User: The target is a Nakamurella panacisegetis protein, annotated as TLP18.3, Psb32 and MOLO-1 founding protein of phosphatase, or possibly one domain of it: MSGPAHGSEKAGPAEVVHKLACSAGRVDNPPAPIASGATLPDMHPPNASQAMEIPLRTGAELLERVSSLVGRAITARQVWVMFLDRQRRQMPVLIPIGDTPPRPRADMIGGLMNMISRVLDQQAPGGSAVLALERWGPSRATRSDQVWTDALIDGAERAGVELAGLFLVTSDDIRSALGSELS

The starting nanobody is: QVQLQQSGGGLVQAGGSLRLSCAASGRTSSIVIFGWFRQAPGKEREFVGGIFWDSGSTTYADSVRGRFTISRDDAKATVYLQMNSLKPEDTAVYYCATRVIVLSGGLQSAEIIWGQGTQVTVSS

In silico complex, binder last:
């Protein structure tokens, strides 16, 4: 085992998670921020130390956290990945998967879920993933949105990945896509 | 951090062309994507087009497809919006925006940086 330098990549969970995500597949550029017309919330997100200590136990808490970290859509299509540990505390990494097609490819879904599964197994056993599907456009779900959300849910099930949340991020709003809200 | 400086714009006759520039400075290695937006008086801001920084892939709103082209100059960390066949409906303040991943105390988040806006006026 190579002796780590101070701040070794194997020492911190965020550093390990980032390396695993990079090695599992190409991480495209971090994605676009809040879309036009969005009103900034009148709240401040917790600092990094506080964010990692606060369990996200409700859908509302999770929605607010995703909203503060991702914002409204400014890209045509992108997927965001976050992780929760078994106590539902947020791991400190935010992974963008950019330039996604209107219809998901099976190999893309499989690769994404394999990466998520490896991160959880190694860094947060018993943890879960939170996904956000970003695309520019109005709030009303499209056929592409439904195909994507179905593929992400099915892919997570096949890979044994617990989805703590799945969100649709549009230019108008952010809302849950898990369960019956889009289907 | 990252700052955006817009240039270009102005008054042009219908059917004419204009090129807008959006130059990034600061920690430009954290840039993910540039987006172009516009807002006409009394209307909501709308997406015009964007470019993924790493892949160079572009996308456009239907209203400008075929008339507007986004390009980049990696060395200058600059994106351009080439606007051709301009119509009076294209009159608006044009904004570039970029998304950067920032790291604060070990936690990554995505932040939006907006340019200051550039007026484009298309006369009939």
């Amino acid at each position: 085992m190579s002796g780590p330098a101070h701040g070794s990549e194997k020492a911190g969970p965020a550093e390990v998670v980032h390396k695993l995500a990079c090695s599992a597949g190409r991480v495209d550029n971090p994605p676009a921020p809040i879309a036009s017309g969005a009103t900034l919330p009148d709240m401040h997100p917790p600092n990094a130390s506080q964010a990692m200590e606060i369990p996200l136990r409700t859908g509302a808490e999770l929605l607010e956290r995703v909203s503060s970290l991702v914002g409204r859509a400014i890209t045509a299509r992108q997927v965001w990945v976050m992780f929760l540990d078994r106590q539902r505390r947020q791991m400190p990494v935010l992974i963008p998967i950019g330039d996604t097609p209107p219809r998901p490819r099976a190999d893309m879904i499989g690769g994404l879920m394999n990466m998520i599964s490896r991160v959880l197994d190694q860094q947060a056993p018993g943890g879960s993933a939170v996904l956000a599907l970003e695309r520019w456009g109005p709030s009303r779900a499209t056929r592409s949105d439904q195909v994507w959300t179905d593929a992400l849910i099915d892919g997570a099930e096949r890979a044994g990945v617990e989805l703590a949340g799945l969100f649709l991020v549009t230019s108008d709003d952010i809302r849950s896509a898990l369960g019956s809200e889009l289907s | 951090q990252v700052q955006l400086q817009q240039s270009g714009g102005g008054l042009v006759q219908a059917g004419g062309s204009l090129r807008l520039s959006c130059a990034a400075s600061g920690r430009t290695s954290s840039i993910v994507i540039f987006g172009w937006f516009r807002q006409a008086p009394g209307k909501e801001r709308e997406f015009v087009g964007g470019i993924f920084w790493d892949s160079g892939s572009t996308t456009y709103a239907d209203s400008v497809r075929g008339r507007f082209t986004i390009s980049r100059d990696d060395a200058k960390a600059t994106v351009y919006l080439q606007m051709n066949s301009l119509k009076p409906e294209d009159t608006a303040v044009y904004y570039c925006a970029t998304r950067v991943i920032v790291l604060s105390g070990g936690l990554q988040s995505a932040e939006i940086i907006w340019g200051q806006g550039t007026q484009v006026t298309v006369s009939s």

Where does it sit?

Advisor: Its CDR3 lies against target Leu69, Trp80 and Pro92, with binder Arg99 forming a salt bridge to target Glu134. CDR2 reaches target Asn29, Gly98 and Asp99, while framework phenylalanines cover target Ile74 and Trp136. Numbering runs sequentially along each chain, not by an antibody scheme. All structures and binding effects here are computed, not measured.

User: What happens with R99M and L107Q together?

Advisor: Predicted affinity is lower, and the design has no reliable placement. Methionine cannot keep Arg99's salt bridge to target Glu134, and polar glutamine replaces a leucine resting on target Ala48, Gln90 and Pro92. Either swap could be responsible.

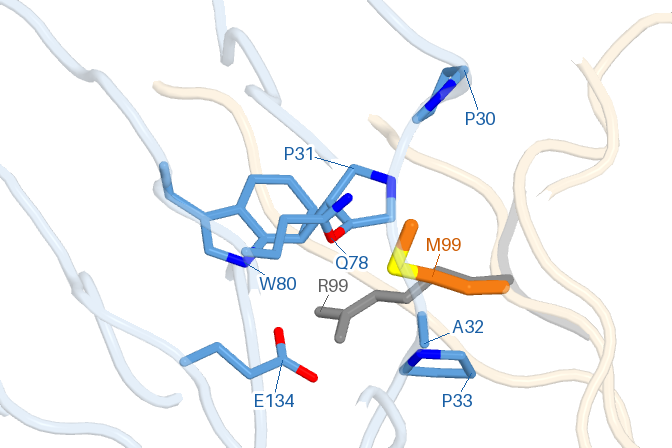
R99M overlaid on the earlier pose near target Trp80 and Glu134, with the old side chain gray, the new one orange and target residues blue. The close-ups each come from a single predicted structure, whose polar contacts are dashed; the text goes by what most predictions agree on, which may be fewer bonds.

User: And I33T, in CDR1?

Advisor: This design is predicted to bind much more tightly and becomes the parent sequence. Isoleucine presses on target Thr75, whereas threonine only grazes Thr75 and Gln78. The pose shifts, bringing binder Asp54 against target Asp28. A smaller, more polar residue may let the nanobody settle better, though the contacts alone don't explain so large a gain.

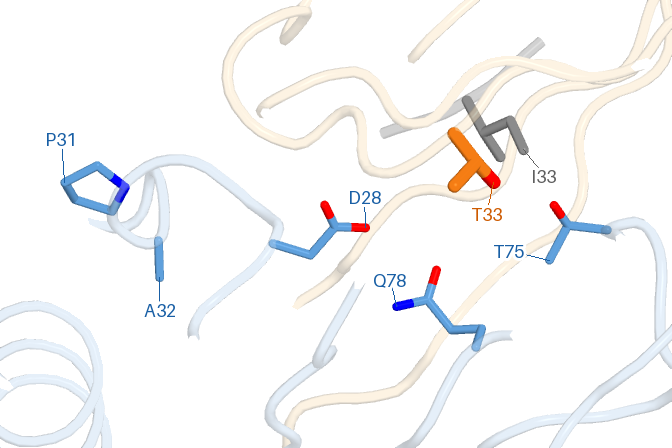
I33T beside target Thr75 and Gln78.

User: How about S104T with S109D?

Advisor: The modelled interaction gets weaker. Binder position 104 stays peripheral, while Asp109 keeps serine's contact with target Leu69, putting a charge against a hydrophobic side chain. That may be costly, but the swaps aren't separated. The nanobody also moves, taking its Leu107 off target Leu69.

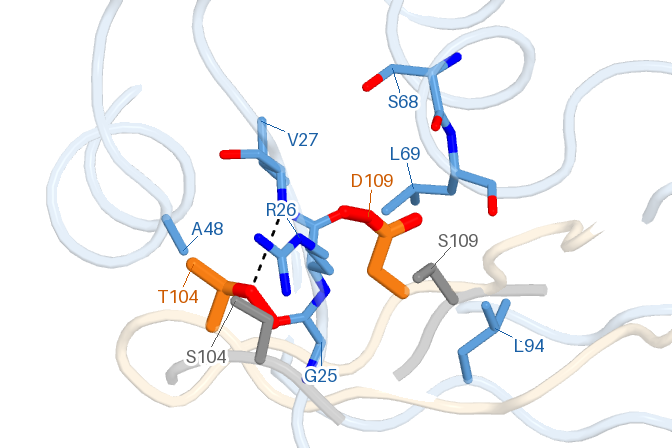
S109D and S104T with target Ala48 and Leu69.

User: What do D54I and G106N do?

Advisor: They come out ahead in the prediction, and both enter the parent sequence. In CDR2, Asp54 sits close to the equally negative target Asp28; isoleucine keeps the contact and plausibly relieves repulsion. Binder Asn106, like the glycine before it, only brushes target Met52 and Pro92, adding a light touch on Ala48. The pose also adjusts, and neither swap can take sole credit.

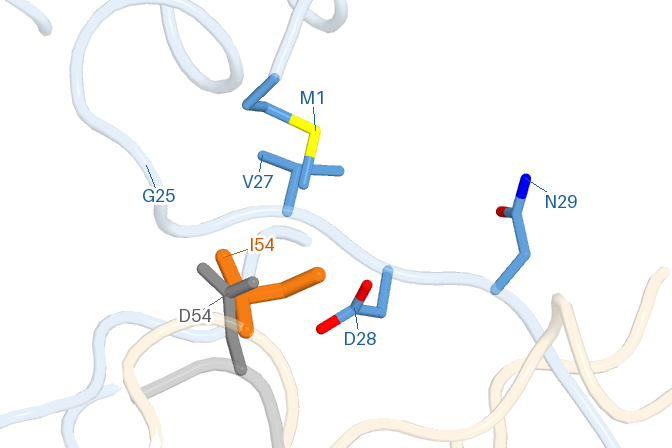
D54I next to target Asp28 and Asn29.

User: What about G105A?

Advisor: Predicted affinity is far lower. Glycine hardly meets target Ala48, while alanine packs against it. The pose changes, and binder Phe47 loses target Ala76. This stretch of CDR3 may need glycine's small size or backbone freedom more than an extra contact.

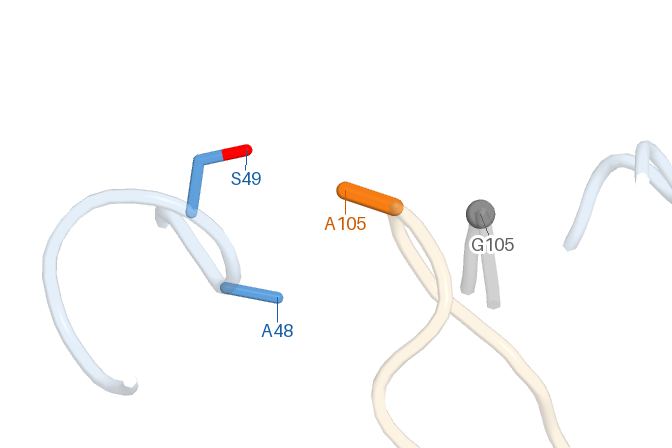
G105A alongside target Ala48 and Ser49.

User: How does I101D fare?

Advisor: It falls far behind in the prediction, with no dependable pose. Binder Ile101 lies on target Pro30 and Trp80, and these nonpolar rings probably offer little to compensate a carboxylate for losing its water.

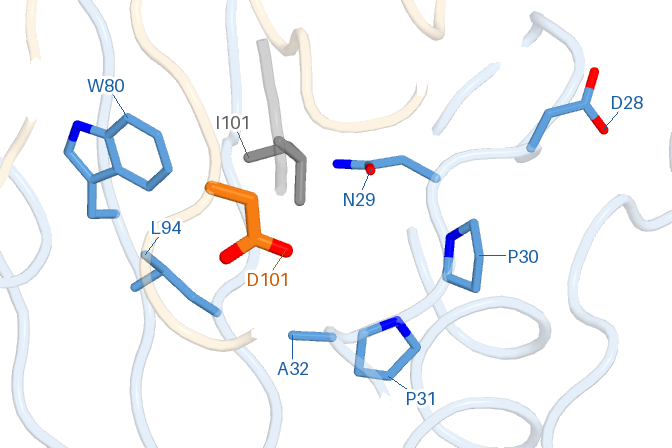
I101D near target Pro30 and Trp80.

User: And I112F?

Advisor: The design is predicted to bind much more weakly. Isoleucine rests on target Ile74; phenylalanine keeps that contact and reaches Arg72, but the nanobody shifts. The ring may fit this spot less well than a compact, branched side chain.

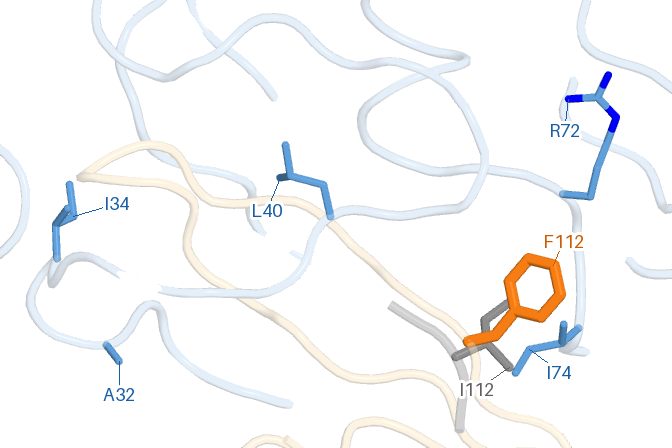
I112F with target Arg72 and Ile74.

User: What comes of S55N plus L107A?

Advisor: The modelled interaction gets much weaker. Binder position 55 skims target Asp99 either way. Alanine at 107 retains target Ala48 and Pro92 but loses leucine's contact with Leu69, and the pose moves. Lost hydrophobic packing is the likelier cause, though the swaps come together.

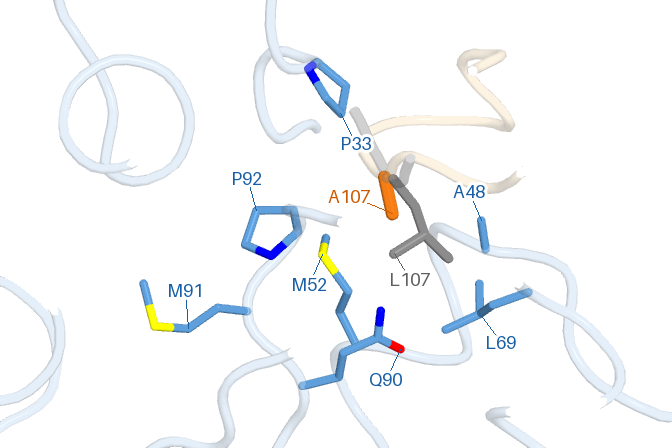
L107A among target Ala48, Leu69 and Pro92.

User: And F52T paired with A97M?

Advisor: Predicted affinity drops sharply. Binder Phe52 covers target Gln78, Gly98 and Asp99, whereas threonine makes no lasting contact. Binder Met97 reaches target Ile74, which alanine does not, and the nanobody repositions. Losing the ring may be the cost, but added bulk at 97 could also contribute.

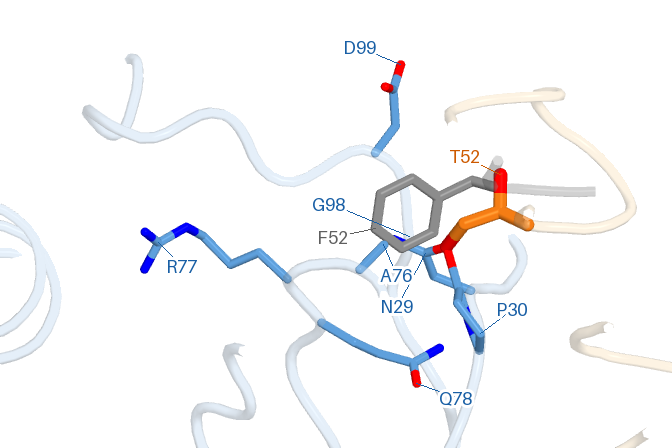
F52T by target Gln78, Gly98 and Asp99.

User: What about S29G and V32E?

Advisor: The prediction is essentially level, so the parent sequence stays. Binder position 29 has no stable contact before or after. Glutamate at 32 keeps valine's contact with target Pro96, gives up Asp28 and hydrogen-bonds to Gln78. As the pose shifts, binder Ala110 leaves target Trp80, so gains and losses may cancel.

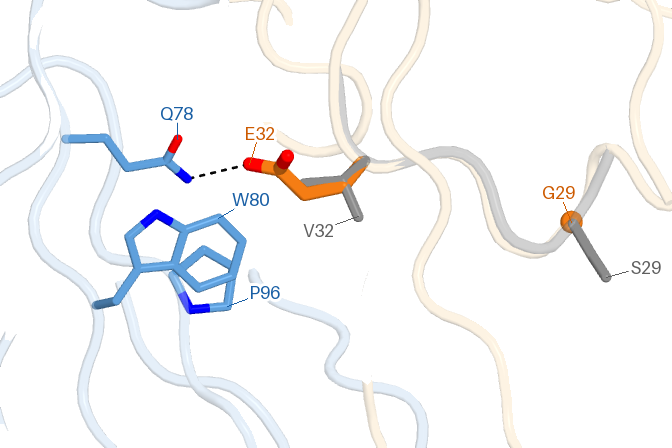
V32E and S29G near target Gln78, Trp80 and Pro96, with the old binder overlaid on the new pose.

User: What does I101R give?

Advisor: Much lower predicted affinity, and again no trustworthy placement. Both charges now fare poorly in place of isoleucine, suggesting that target Pro30 and Trp80 need a nonpolar partner.

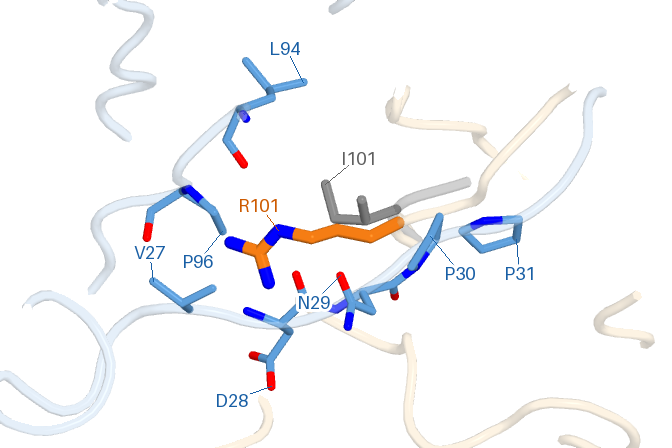
I101R overlaid on the earlier pose near target Pro30, Pro31 and Leu94.

User: And S30Y?

Advisor: It comes out behind in the prediction. Serine has no persistent contact, while tyrosine lies on target Pro31 and the pose shifts. Binder Val32 and Arg99 gain contacts too, so the loss has no evident explanation there.

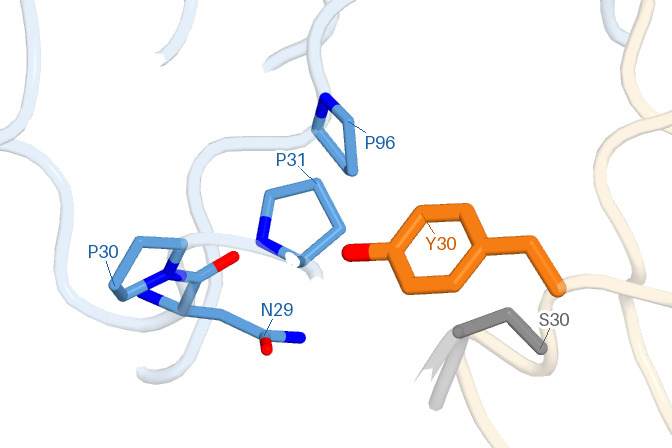
S30Y beside target Asn29 and Pro31.

User: How does F52Y do?

Advisor: It is predicted to bind more tightly and joins the parent sequence. The ring stays on target Gly98 and Asp99, trades Gln78 for Thr75, and gains a hydrogen bond to the Arg77 backbone. Tyrosine's hydroxyl plausibly adds a polar anchor while preserving aromatic packing. CDR3 also picks up target Ile34, Met52 and Val70, though its Leu107 leaves Ala48.

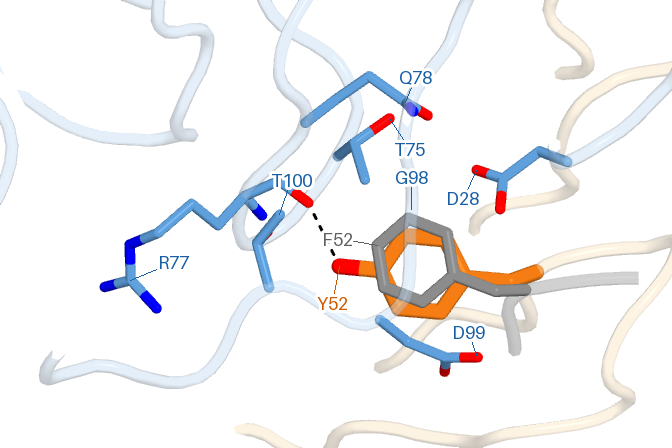
F52Y with target Thr75, Arg77, Gly98 and Asp99.

User: What about I112M?

Advisor: Predicted affinity is lower. Methionine touches target Ile74 just as isoleucine does, but the pose moves and binder Ile54 loses target Asp28. As with phenylalanine, shape seems to matter beyond being hydrophobic.

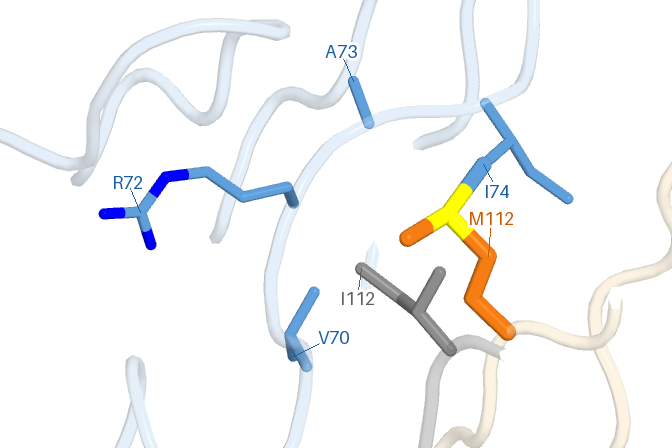
I112M near target Val70 and Ile74.

User: And if S109I accompanies I112M?

Advisor: The design likewise trails the parent sequence in the prediction. Binder positions 109 and 112 keep target Leu69 and Ile74 respectively, while binder Arg99 loses target Val70 and Leu107 loses Gln90. Since I112M alone is unfavorable, this shows only that isoleucine at 109 doesn't rescue it.

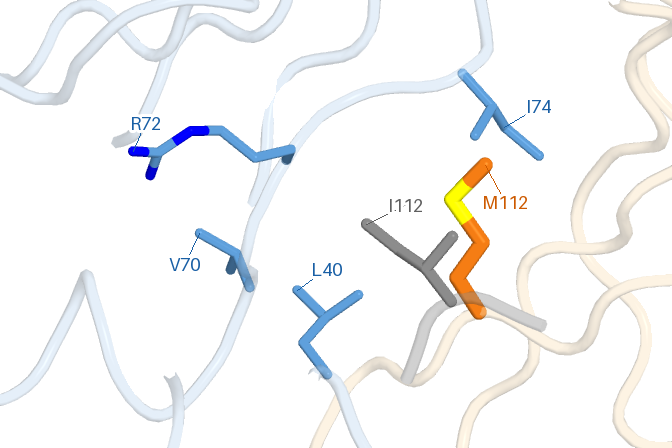
I112M with target Val70, Arg72 and Ile74.

User: What happens with L107Y?

Advisor: Predicted affinity is about the same, and leucine stays. Tyrosine retains target Leu69 and Pro92, exchanging Met52 and Gln90 for Ala48. This patch appears to accept either large side chain, consistent with alanine being too short.

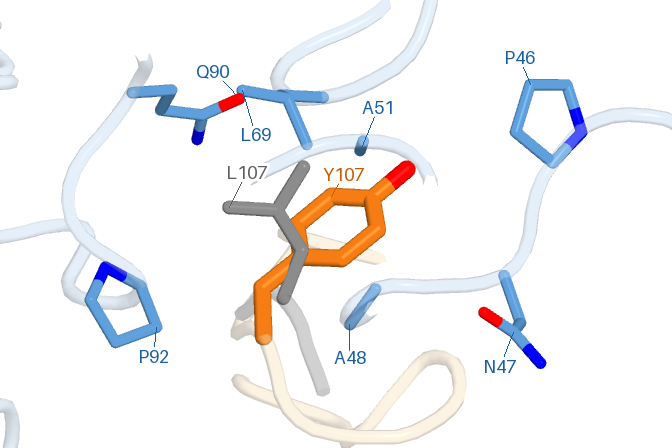
L107Y among target Ala48, Leu69 and Pro92.

User: And S30N?

Advisor: The modelled interaction hardly changes, so the swap isn't kept. Serine just brushes target Asn29, whereas asparagine lies against Ile34. As with tyrosine, a new contact from this CDR1 position brings no predicted benefit.

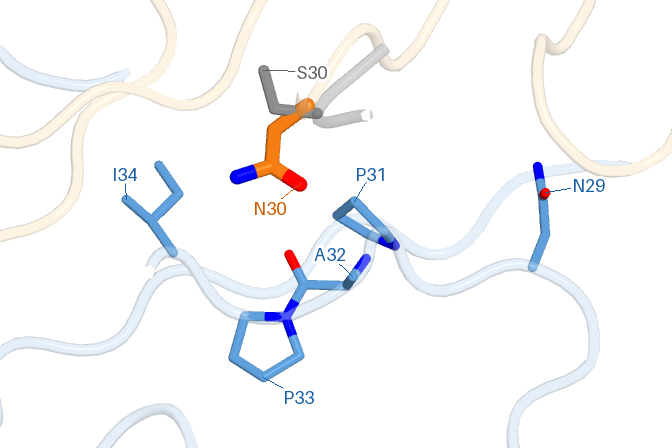
S30N near target Asn29 and Ile34.

User: What about Y52D?

Advisor: It is predicted to bind more weakly. Aspartate gives up tyrosine's packing and its hydrogen bond to the target Arg77 backbone, and sits near the negative target Asp28. Binder Ser55 also loses its hydrogen bond to target Asp99. Both the missing ring and charge repulsion probably contribute.

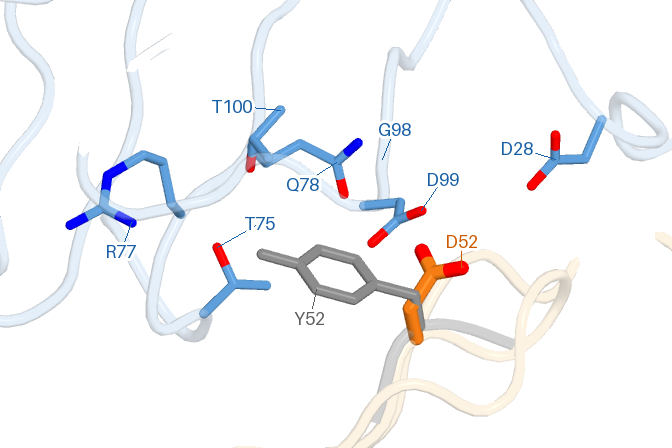
Y52D with target Asp28, Arg77 and Asp99.

User: Which design is best overall?

Advisor: The one carrying I33T, F52Y, D54I and G106N, whose predicted affinity is far higher than the starting nanobody's and whose interface is confidently modelled: QVQLQQSGGGLVQAGGSLRLSCAASGRTSSIVTFGWFRQAPGKEREFVGGIYWISGSTTYADSVRGRFTISRDDAKATVYLQMNSLKPEDTAVYYCATRVIVLSGNLQSAEIIWGQGTQVTVSS

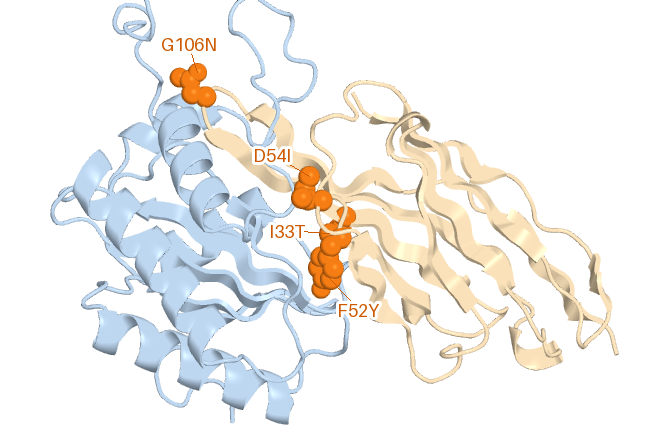
The whole final complex, with the target pale blue, the binder pale orange and side chains differing from the start as orange spheres.

User: So what does this target want from a binder?

Advisor: The predictions favor nonpolar packing from CDR3: isoleucine at binder position 101 against target Trp80, a large leucine or tyrosine at 107 over target Leu69 and Pro92, and isoleucine at 112 on target Ile74. They also favor glycine at 105. Binder Arg99's salt bridge to target Glu134 persists, although its value isn't isolated. So do backbone hydrogen bonds from binder Gln108 and Ala110 to target Pro92 and Leu69, and the contacts of framework Phe37 and Phe47 with target Trp136, none of them tested by a swap.

In the other loops, the predictions favor threonine at binder position 33, which hydrogen-bonds to target Thr75 in the final model, and tyrosine at 52, reaching the target Arg77 backbone. An uncharged residue at 54 also looks preferable, though that swap comes paired with G106N. They disfavor either charge at binder position 101, acidic side chains at 52 or 54 near target Asp28, phenylalanine or methionine at 112, and added bulk at 105 or a tyrosine at 30, even where these make new contacts.